# Side-chain swaps in a nanobody against phosphoglycerate mutase

The target was phosphoglycerate mutase from Lactococcus: MKIYFVRHGKTQWNQERRLQGMTGDSPLLPEALVEIAALGDYLTDIKFDAIFSSPAKRAIDTATILSEHNHAPRDIVRKTELFEWNLGVFEGMLIEEAHQKDPENMAAFRHHPEQFWGNPIGAENLADVYRRFVRFMDWLSKQNYEHVLVVSHGAFLSSTIKLLTGTPIGELRPGGVGLANNTLSIVEYDGETYSLTHWNEKHGR

The starting nanobody, numbered sequentially along its chain: QVQLVESGGGLVQAGGSLRLSCAASGFSFKNSLIYWYRQAPGKEREWVAAIFTVNDSTEYADSVKGRFTISRDNAKNTVYLQMNSLKPEDTAVYYCYVVTSDDYWGQGTQVTVSA

The two are predicted to dock like this:
Amino acid sequence: MKIYFVRHGKTQWNQERRLQGMTGDSPLLPEALVEIAALGDYLTDIKFDAIFSSPAKRAIDTATILSEHNHAPRDIVRKTELFEWNLGVFEGMLIEEAHQKDPENMAAFRHHPEQFWGNPIGAENLADVYRRFVRFMDWLSKQNYEHVLVVSHGAFLSSTIKLLTGTPIGELRPGGVGLANNTLSIVEYDGETYSLTHWNEKHGR
Amino acid sequence: QVQLVESGGGLVQAGGSLRLSCAASGFSFKNSLIYWYRQAPGKEREWVAAIFTVNDSTEYADSVKGRFTISRDNAKNTVYLQMNSLKPEDTAVYYCYVVTSDDYWGQGTQVTVSA
């Protein structure tokens, strides 16, 4: 099974450098729509057995455009397991303001998510996001799909994909999140092992 | 039946050692993220050590690095926390927390380090 992960296109809060997690939301930028369409054209000859998305509008809108540009369009199936990291009371805050308020914990979120402690702000920990990702992947592995498109978010995907595919727990984010908007990452499952074959790839212009 | 049973706590003098165990029954540690947490009286629960069972990679809180070692025995479905050079500040209830498609907390085991 090949699983095609896409981080949703660039949003207004991405451009403003605001924390955009599970509960915060902002629209896709107009230029992001063009970039998503180009990625969709790149993927157009892949017949997806299913298309899954985070329920967040920014992810649904991304998945919808990718599906519409495919020769074999499909309905988008929403999965709550694919939501972005819940950032609690920091949702909508400028990234710089959050770092000034809690520099050690926000540095941990950026570089050492295994050490991030979200409870005081109502945020998820790595354990919480890993649990819902594994729940989704275990369910997905039983569906006998060949090609699957999955649209989700940067902080969620960058930690969970890396961890499940065997990156050491202290090495998930050495340079930060490291997953850009509208990028393709491909995981292969052979019935036993998940392998990362493509990471953070931009396609189409 | 799913159970997660901690053991190995107790009273120890400063500078001493303890080995905590966390044994699972009714489920496997396959593809698991495993933490040891601790909670001292009147304080918030804090992480101590983590192991990821896919590759046995480990990480530690700064306060315990070099003194504590997390490990596992896959055949016994058990995770260990070897605690050396114990300090009074290490006094807490220690919890095993196992995460895969579900999550499981142990009941906790008391560690008391006397001056």
């Amino acid at each position: 099974m090949k699983i095609y992960f896409v981080r949703h296109g660039k949003t207004q809060w991405n451009q403003e450098r605001r924390l955009q997690g599970m509960t915060g939301d902002s629209p896709l930028l107009p230029e992001a729509l063009v970039e998503i369409a180009a990625l969709g054209d790149y993927l157009t000859d892949i017949k997806f057995d299913a298309i899954f998305s985070s329920p967040a509008k920014r992810a649904i809108d991304t998945a919808t455009i990718l599906s519409e540009h495919n020769h074999a369009p499909r309905d988008i199936v929403r999965k709550t397991e694919l939501f972005e990291w819940n950032l609690g009371v920091f949702e909508g805050m400028l990234i710089e303001e959050a770092h000034q308020k809690d520099p050690e914990n926000m540095a941990a979120f950026r570089h050492h998510p295994e050490q991030f402690w979200g409870n005081p702000i109502g945020a998820e920990n790595l354990a919480d996001v890993y649990r819902r990702f594994v729940r989704f992947m275990d369910w997905l592995s039983k569906q006998n799909y060949e090609h699957v498109l999955v649209v989700s978010h940067g902080a969620f995907l960058s930690s969970t994909i890396k961890l499940l595919t065997g990156t050491p727990i202290g090495e998930l984010r050495p340079g930060g999140v490291g997953l850009a908007n509208n990028t393709l990452s491909i995981v292969e499952y052979d019935g036993e092992t998940y392998s990362l074959t493509h990471w953070n790839e931009k396609h189409g212009r | 039946q799913v159970q997660l049973v901690e053991s190995g706590g107790g009273l120890v003098q400063a500078g001493g050692s303890l080995r905590l165990s966390c044994a699972a029954s009714g489920f496997s540690f396959k593809n698991s993220l495993i933490y040891w947490y601790r909670q001292a009286p009147g304080k918030e629960r804090e992480w101590v050590a983590a192991i990821f069972t896919v590759n046995d990679s480990t990480e530690y809180a700064d306060s315990v690095k070099g003194r504590f070692t997390i490990s596992r025995d896959n055949a016994k479905n058990t995770v260990y926390l070897q605690m050396n050079s114990l300090k009074p500040e290490d006094t807490a209830v220690y919890y095993c927390y196992v995460v895969t498609s579900d999550d499981y907390w142990g009941q906790g085991t008391q560690v008391t380090v006397s001056a």

All the structures and binding verdicts that follow came from computation rather than experiment.

## N31R

The first candidate carried N31R in CDR1, and its predicted affinity was higher than the starting design's. The asparagine had made a backbone hydrogen bond to target Y130. Arginine kept that bond, lay against target L164 and Y194, and hydrogen-bonded to the backbone of target E192. Its long stem and polar tip probably suited this mix of greasy and polar partners. This candidate became the template, the design on which further swaps were made.

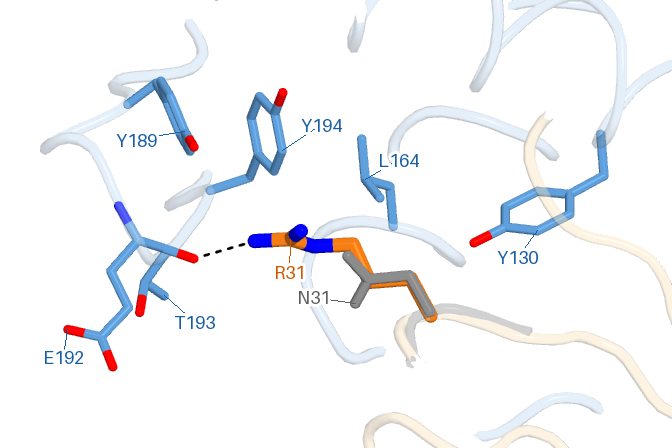
N31R near target Y130, L164, E192 and Y194, with the old side chain gray, the new one orange and target residues blue. Only one of the repeated predictions is pictured each time, with dashes for its possible hydrogen bonds; a bond that most other predictions lack is treated as absent in the text.

## L33F

Two residues along, L33F scored far below the template. Leucine had nestled among target L126, A127, Y130 and I169. Phenylalanine traded A127 for target L163, and binder F52 picked up I169, but binder Y35 lost its hydrogen bond to the backbone of target E114. The ring may have been too bulky for this hydrophobic patch. Leucine stayed.

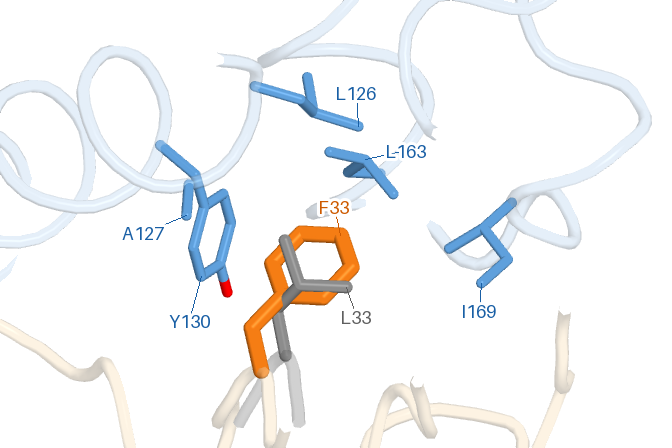
L33F among target L126, A127, Y130, L163 and I169.

## N55W/Y97F

For N55W/Y97F, the predicted effect was strongly negative. In CDR2, N55 had hydrogen-bonded to the backbone of target G166 and T167; in CDR3, Y97 had only grazed target A127. The candidate could not be placed reliably, so we had no new contacts to read and no way to divide the blame. Neither swap was kept.

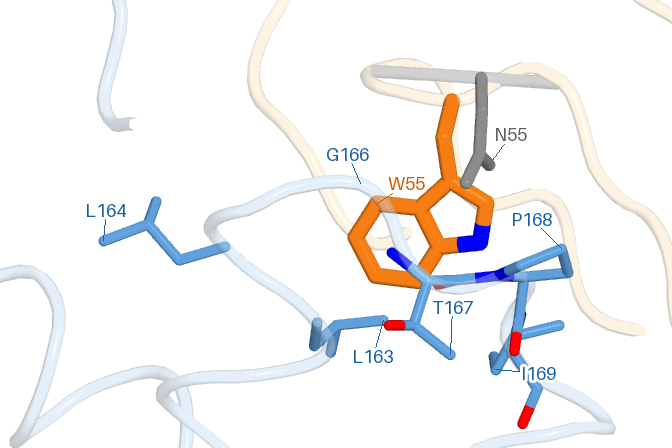
N55W laid onto the template's pose, near target G166, T167 and P168.

## T58F/V99F

T58F/V99F came out far behind in the prediction and was dropped. Binder T58 had just brushed target I169, while V99 in CDR3 had rested against target A127 and R131. No dependable binding arrangement emerged. A ring in the valine's place could have crowded that target helix, though either swap might have been responsible.

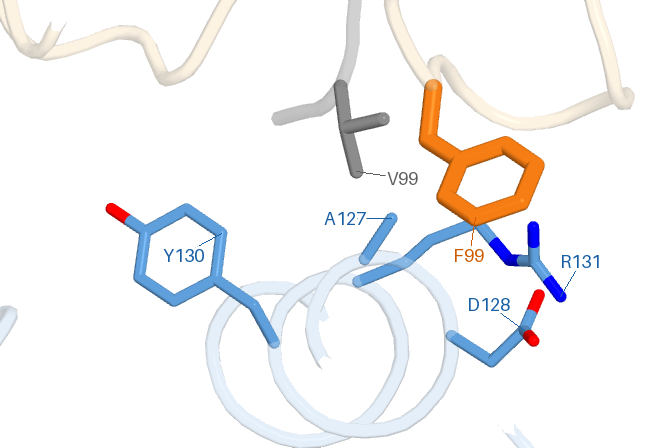
V99F laid onto the template's pose, beside target A127, D128, Y130 and R131.

## L33F/N55I/E59D

Next came L33F/N55I/E59D, which was predicted to weaken binding greatly. Its placement was uncertain. Isoleucine could not offer N55's side-chain hydrogen bonds, and aspartate shortened binder E59, which had touched target E114, I169 and G170, while keeping its negative charge. Since L33F had already cost so much alone, we learned little about the other two. The template stood.

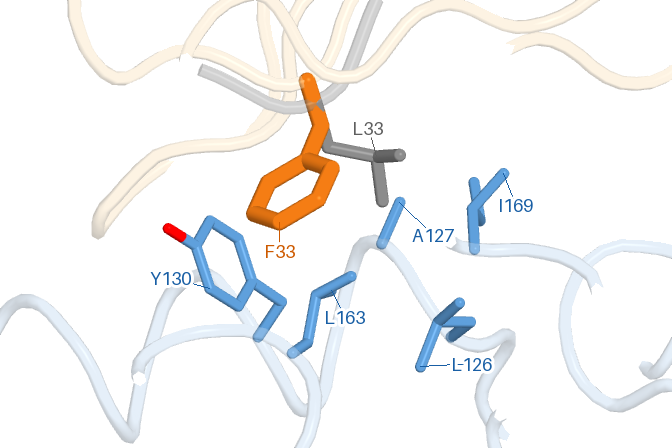
L33F laid onto the template's pose, among target L126, Y130, L163 and I169.

## L33R/F52R/S57V

With L33R/F52R/S57V, predicted affinity was far lower, and no trustworthy complex was obtained. Binder L33 and F52 had both leaned on target Y130 and its hydrophobic neighbors, while S57 had touched target P168 and hydrogen-bonded to the backbone of I169. Putting two charges on that greasy surface and removing a hydroxyl were both plausible costs. All three swaps were discarded.

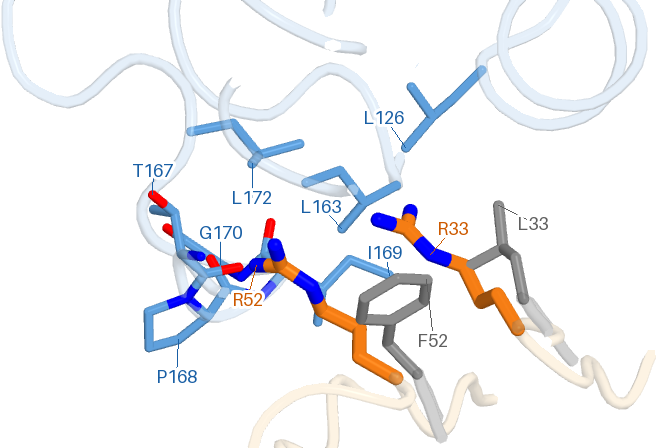
L33R and F52R laid onto the template's pose, near target L126, L163, P168 and I169.

## E59Y/V99W

E59Y/V99W scored far below the template and went no further. Tyrosine removed the like-charge pairing of binder E59 with target E114, which might have seemed helpful. But tryptophan also brought much more bulk to V99's place against target A127 and R131. With the docking unresolved, the two effects could not be separated.

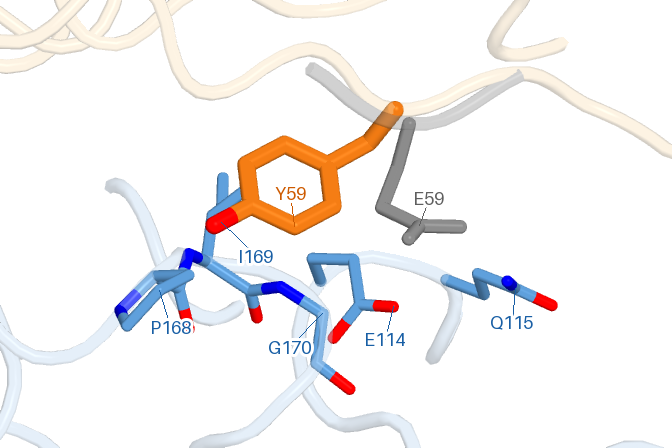
E59Y laid onto the template's pose, near target E114, Q115, I169 and G170.

## N55R

N55R left predicted affinity about the same. Arginine gave up the hydrogen bonds to the backbone of target G166 and T167 and simply lay against G166. Binder F52 gained target L164 and binder Y97 settled against target A127, while binder L33 lost target I169. Those changes may have balanced out, and the asparagine's bonds appeared dispensable. The template kept N55.

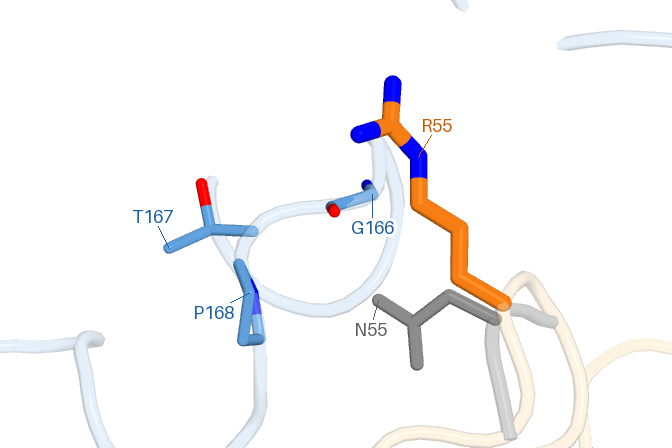
N55R beside target G166, T167 and P168.

## S57G/Y97D/S101G

The predicted effect of S57G/Y97D/S101G was heavily negative. The glycines stripped away side chains that had met target P168 (from S57) and target V134 and R135 (from S101), and may also have loosened the binder's loops. Aspartate replaced a tyrosine with only slight contact to target A127. The model found no convincing fit, no single cause could be assigned, and the candidate was set aside.

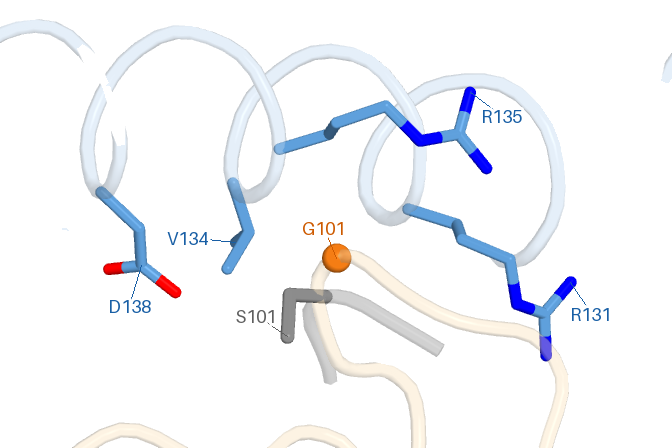
S101G near target R131, V134, R135 and D138.

## F52M/S101A

F52M/S101A came out ahead in the prediction. Methionine held phenylalanine's contacts with target Y130 and L163 and added I169. Alanine stayed against target V134 and R135, although serine's backbone hydrogen bond to R135 disappeared. Around them, binder L33 lost target A127 and I169, binder Y35 exchanged its bond to target E114 for contact with A127, and binder N55 closed in on target G166.

Flexible methionine may have fitted the hydrophobic patch more comfortably, or alanine may have suited V134, but neither was tried alone. Both went into the new template.

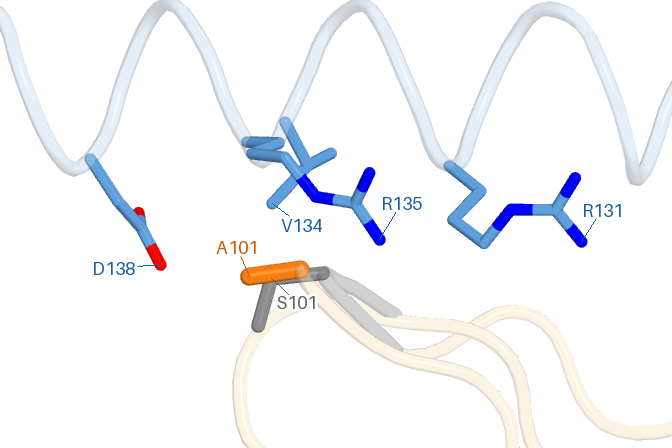
S101A near target R131, V134, R135 and D138.

## Y35F

Y35F, in CDR1, was predicted to weaken binding. The ring still touched target A127, while binder A101 lost target V134. This template showed no hydrogen bond from Y35, so the local contacts did not explain the decline. The hydroxyl had reached the backbone of target E114 in earlier models, however, and may still have mattered. Tyrosine was retained.

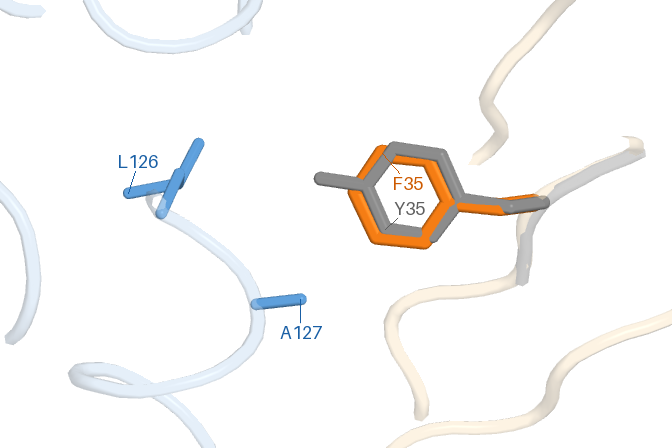
Y35F beside target L126 and A127.

## I51L/Y97D

I51L/Y97D scored level with the template. Binder position 51 only skimmed target I169 either way. Y97, which in this template hydrogen-bonded to target R131, gave way to an aspartate that formed a salt bridge with it. Binder Y35 regained its bond to target E114 and V99 reached target Y130, but binder N55 and A101 lost their packing on target G166 and V134. So aspartate was tolerated in this setting, with no net predicted gain, and the pair was not adopted.

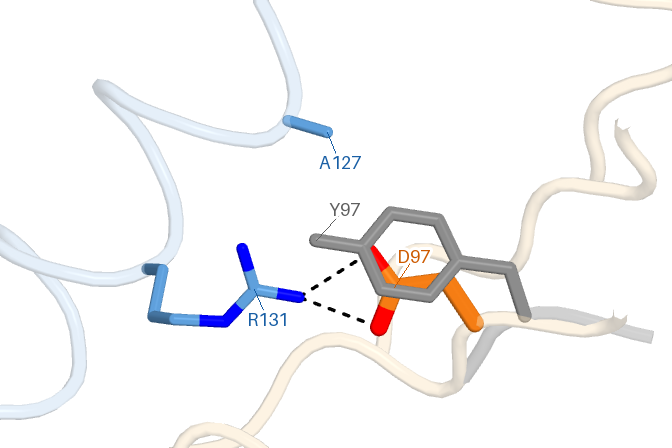
Y97D near target A127 and R131.

## T58S

On its own, T58S was essentially neutral in the prediction. Serine, like threonine, had only a glancing contact with target I169, and binder Y35 slipped off target A127. The methyl group apparently contributed little, and the template was unchanged.

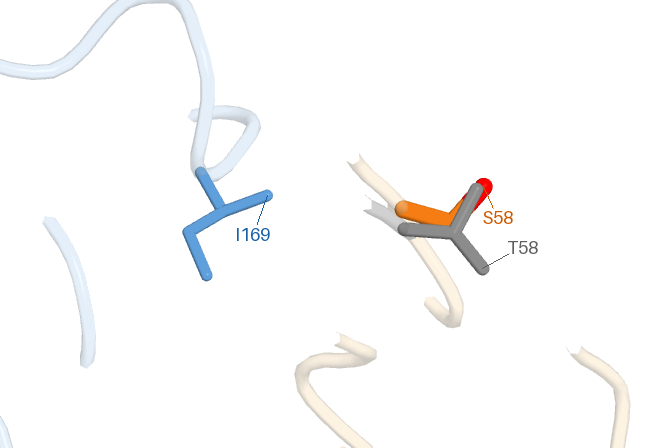
T58S beside target I169.

## N55G/V99S

Predicted affinity was much lower for N55G/V99S. Glycine lost steady contact with target G166, and serine exchanged valine's packing on target A127 and R131 for a hydrogen bond to target D128. Binder W47 and Y97 gained contacts with target E114 and A127, respectively. But binder R31 lost its bond to target Y130, A101 left target V134, and D103 stopped packing on target R131. The grip on that helix seemed to have loosened, though either swap could have caused it. Both were rejected.

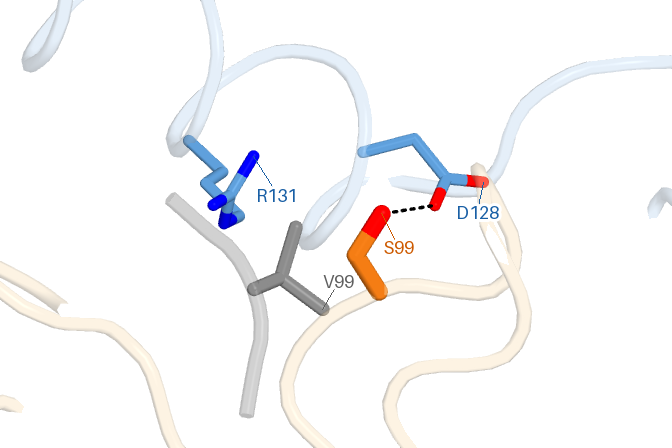
V99S near target D128 and R131, with the template laid onto the candidate's pose.

## F29L/S32A/T58S

F29L/S32A/T58S was predicted to strengthen binding. In CDR1, position 29 had no lasting target contact before or after, and A32 gained only a faint touch on target Y130. Binder S58 remained marginal. Binder L33 recovered target A127 and Y35 traded A127 for its bond to target E114, while binder M52 lost target I169.

These contacts did not clearly explain the gain. Because T58S alone had been neutral, the CDR1 swaps may have helped by settling the loop, but they were never isolated. All three were kept.

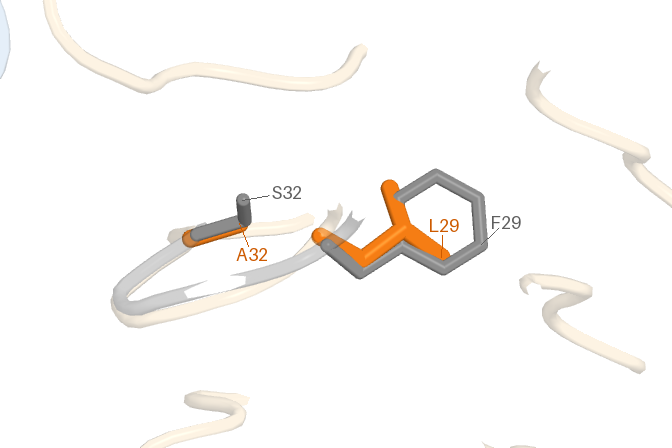
S32A and F29L, with no target residue close enough to be drawn.

## F29L/N31R/S32A/F52M/T58S/S101A

That last candidate was the best overall. It scored far above the starting design and had a confidently modelled interface.

Its sequence was: QVQLVESGGGLVQAGGSLRLSCAASGFSLKRALIYWYRQAPGKEREWVAAIMTVNDSSEYADSVKGRFTISRDNAKNTVYLQMNSLKPEDTAVYYCYVVTADDYWGQGTQVTVSA

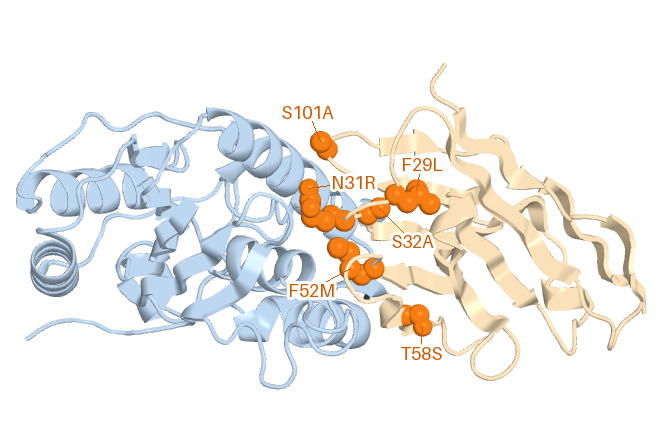
The final complex, with the target pale blue, the binder pale orange and the side chains that differ from the start as orange spheres.

So what did this target want from a binder? The predictions favored a long, polar-tipped arginine at binder position 31, reaching target L164, E192 and Y194. Around target Y130, they favored moderately sized hydrophobic side chains: leucine at 33 and, alongside alanine at 101, methionine at 52. They also preferred tyrosine to phenylalanine at 35, within reach of the backbone of target E114.

Along the target helix from A127 to R135, the best model used binder Y97, compact V99 and A101, and acidic D103, which formed a salt bridge with target R131. Binder N55, S57 and E59 lined the target loop from G166 to G170, and framework W47 met target Q115. Binder positions 55, 58 and 97 each tolerated a substitution without predicted gain.

The clearest things to avoid in the predictions were phenylalanine at 33 and loss of the hydroxyl at 35. Arginines at 33 and 52, rings or serine at 99, and glycines at contact positions also accompanied large predicted losses, but only in combinations, so those warnings were less certain.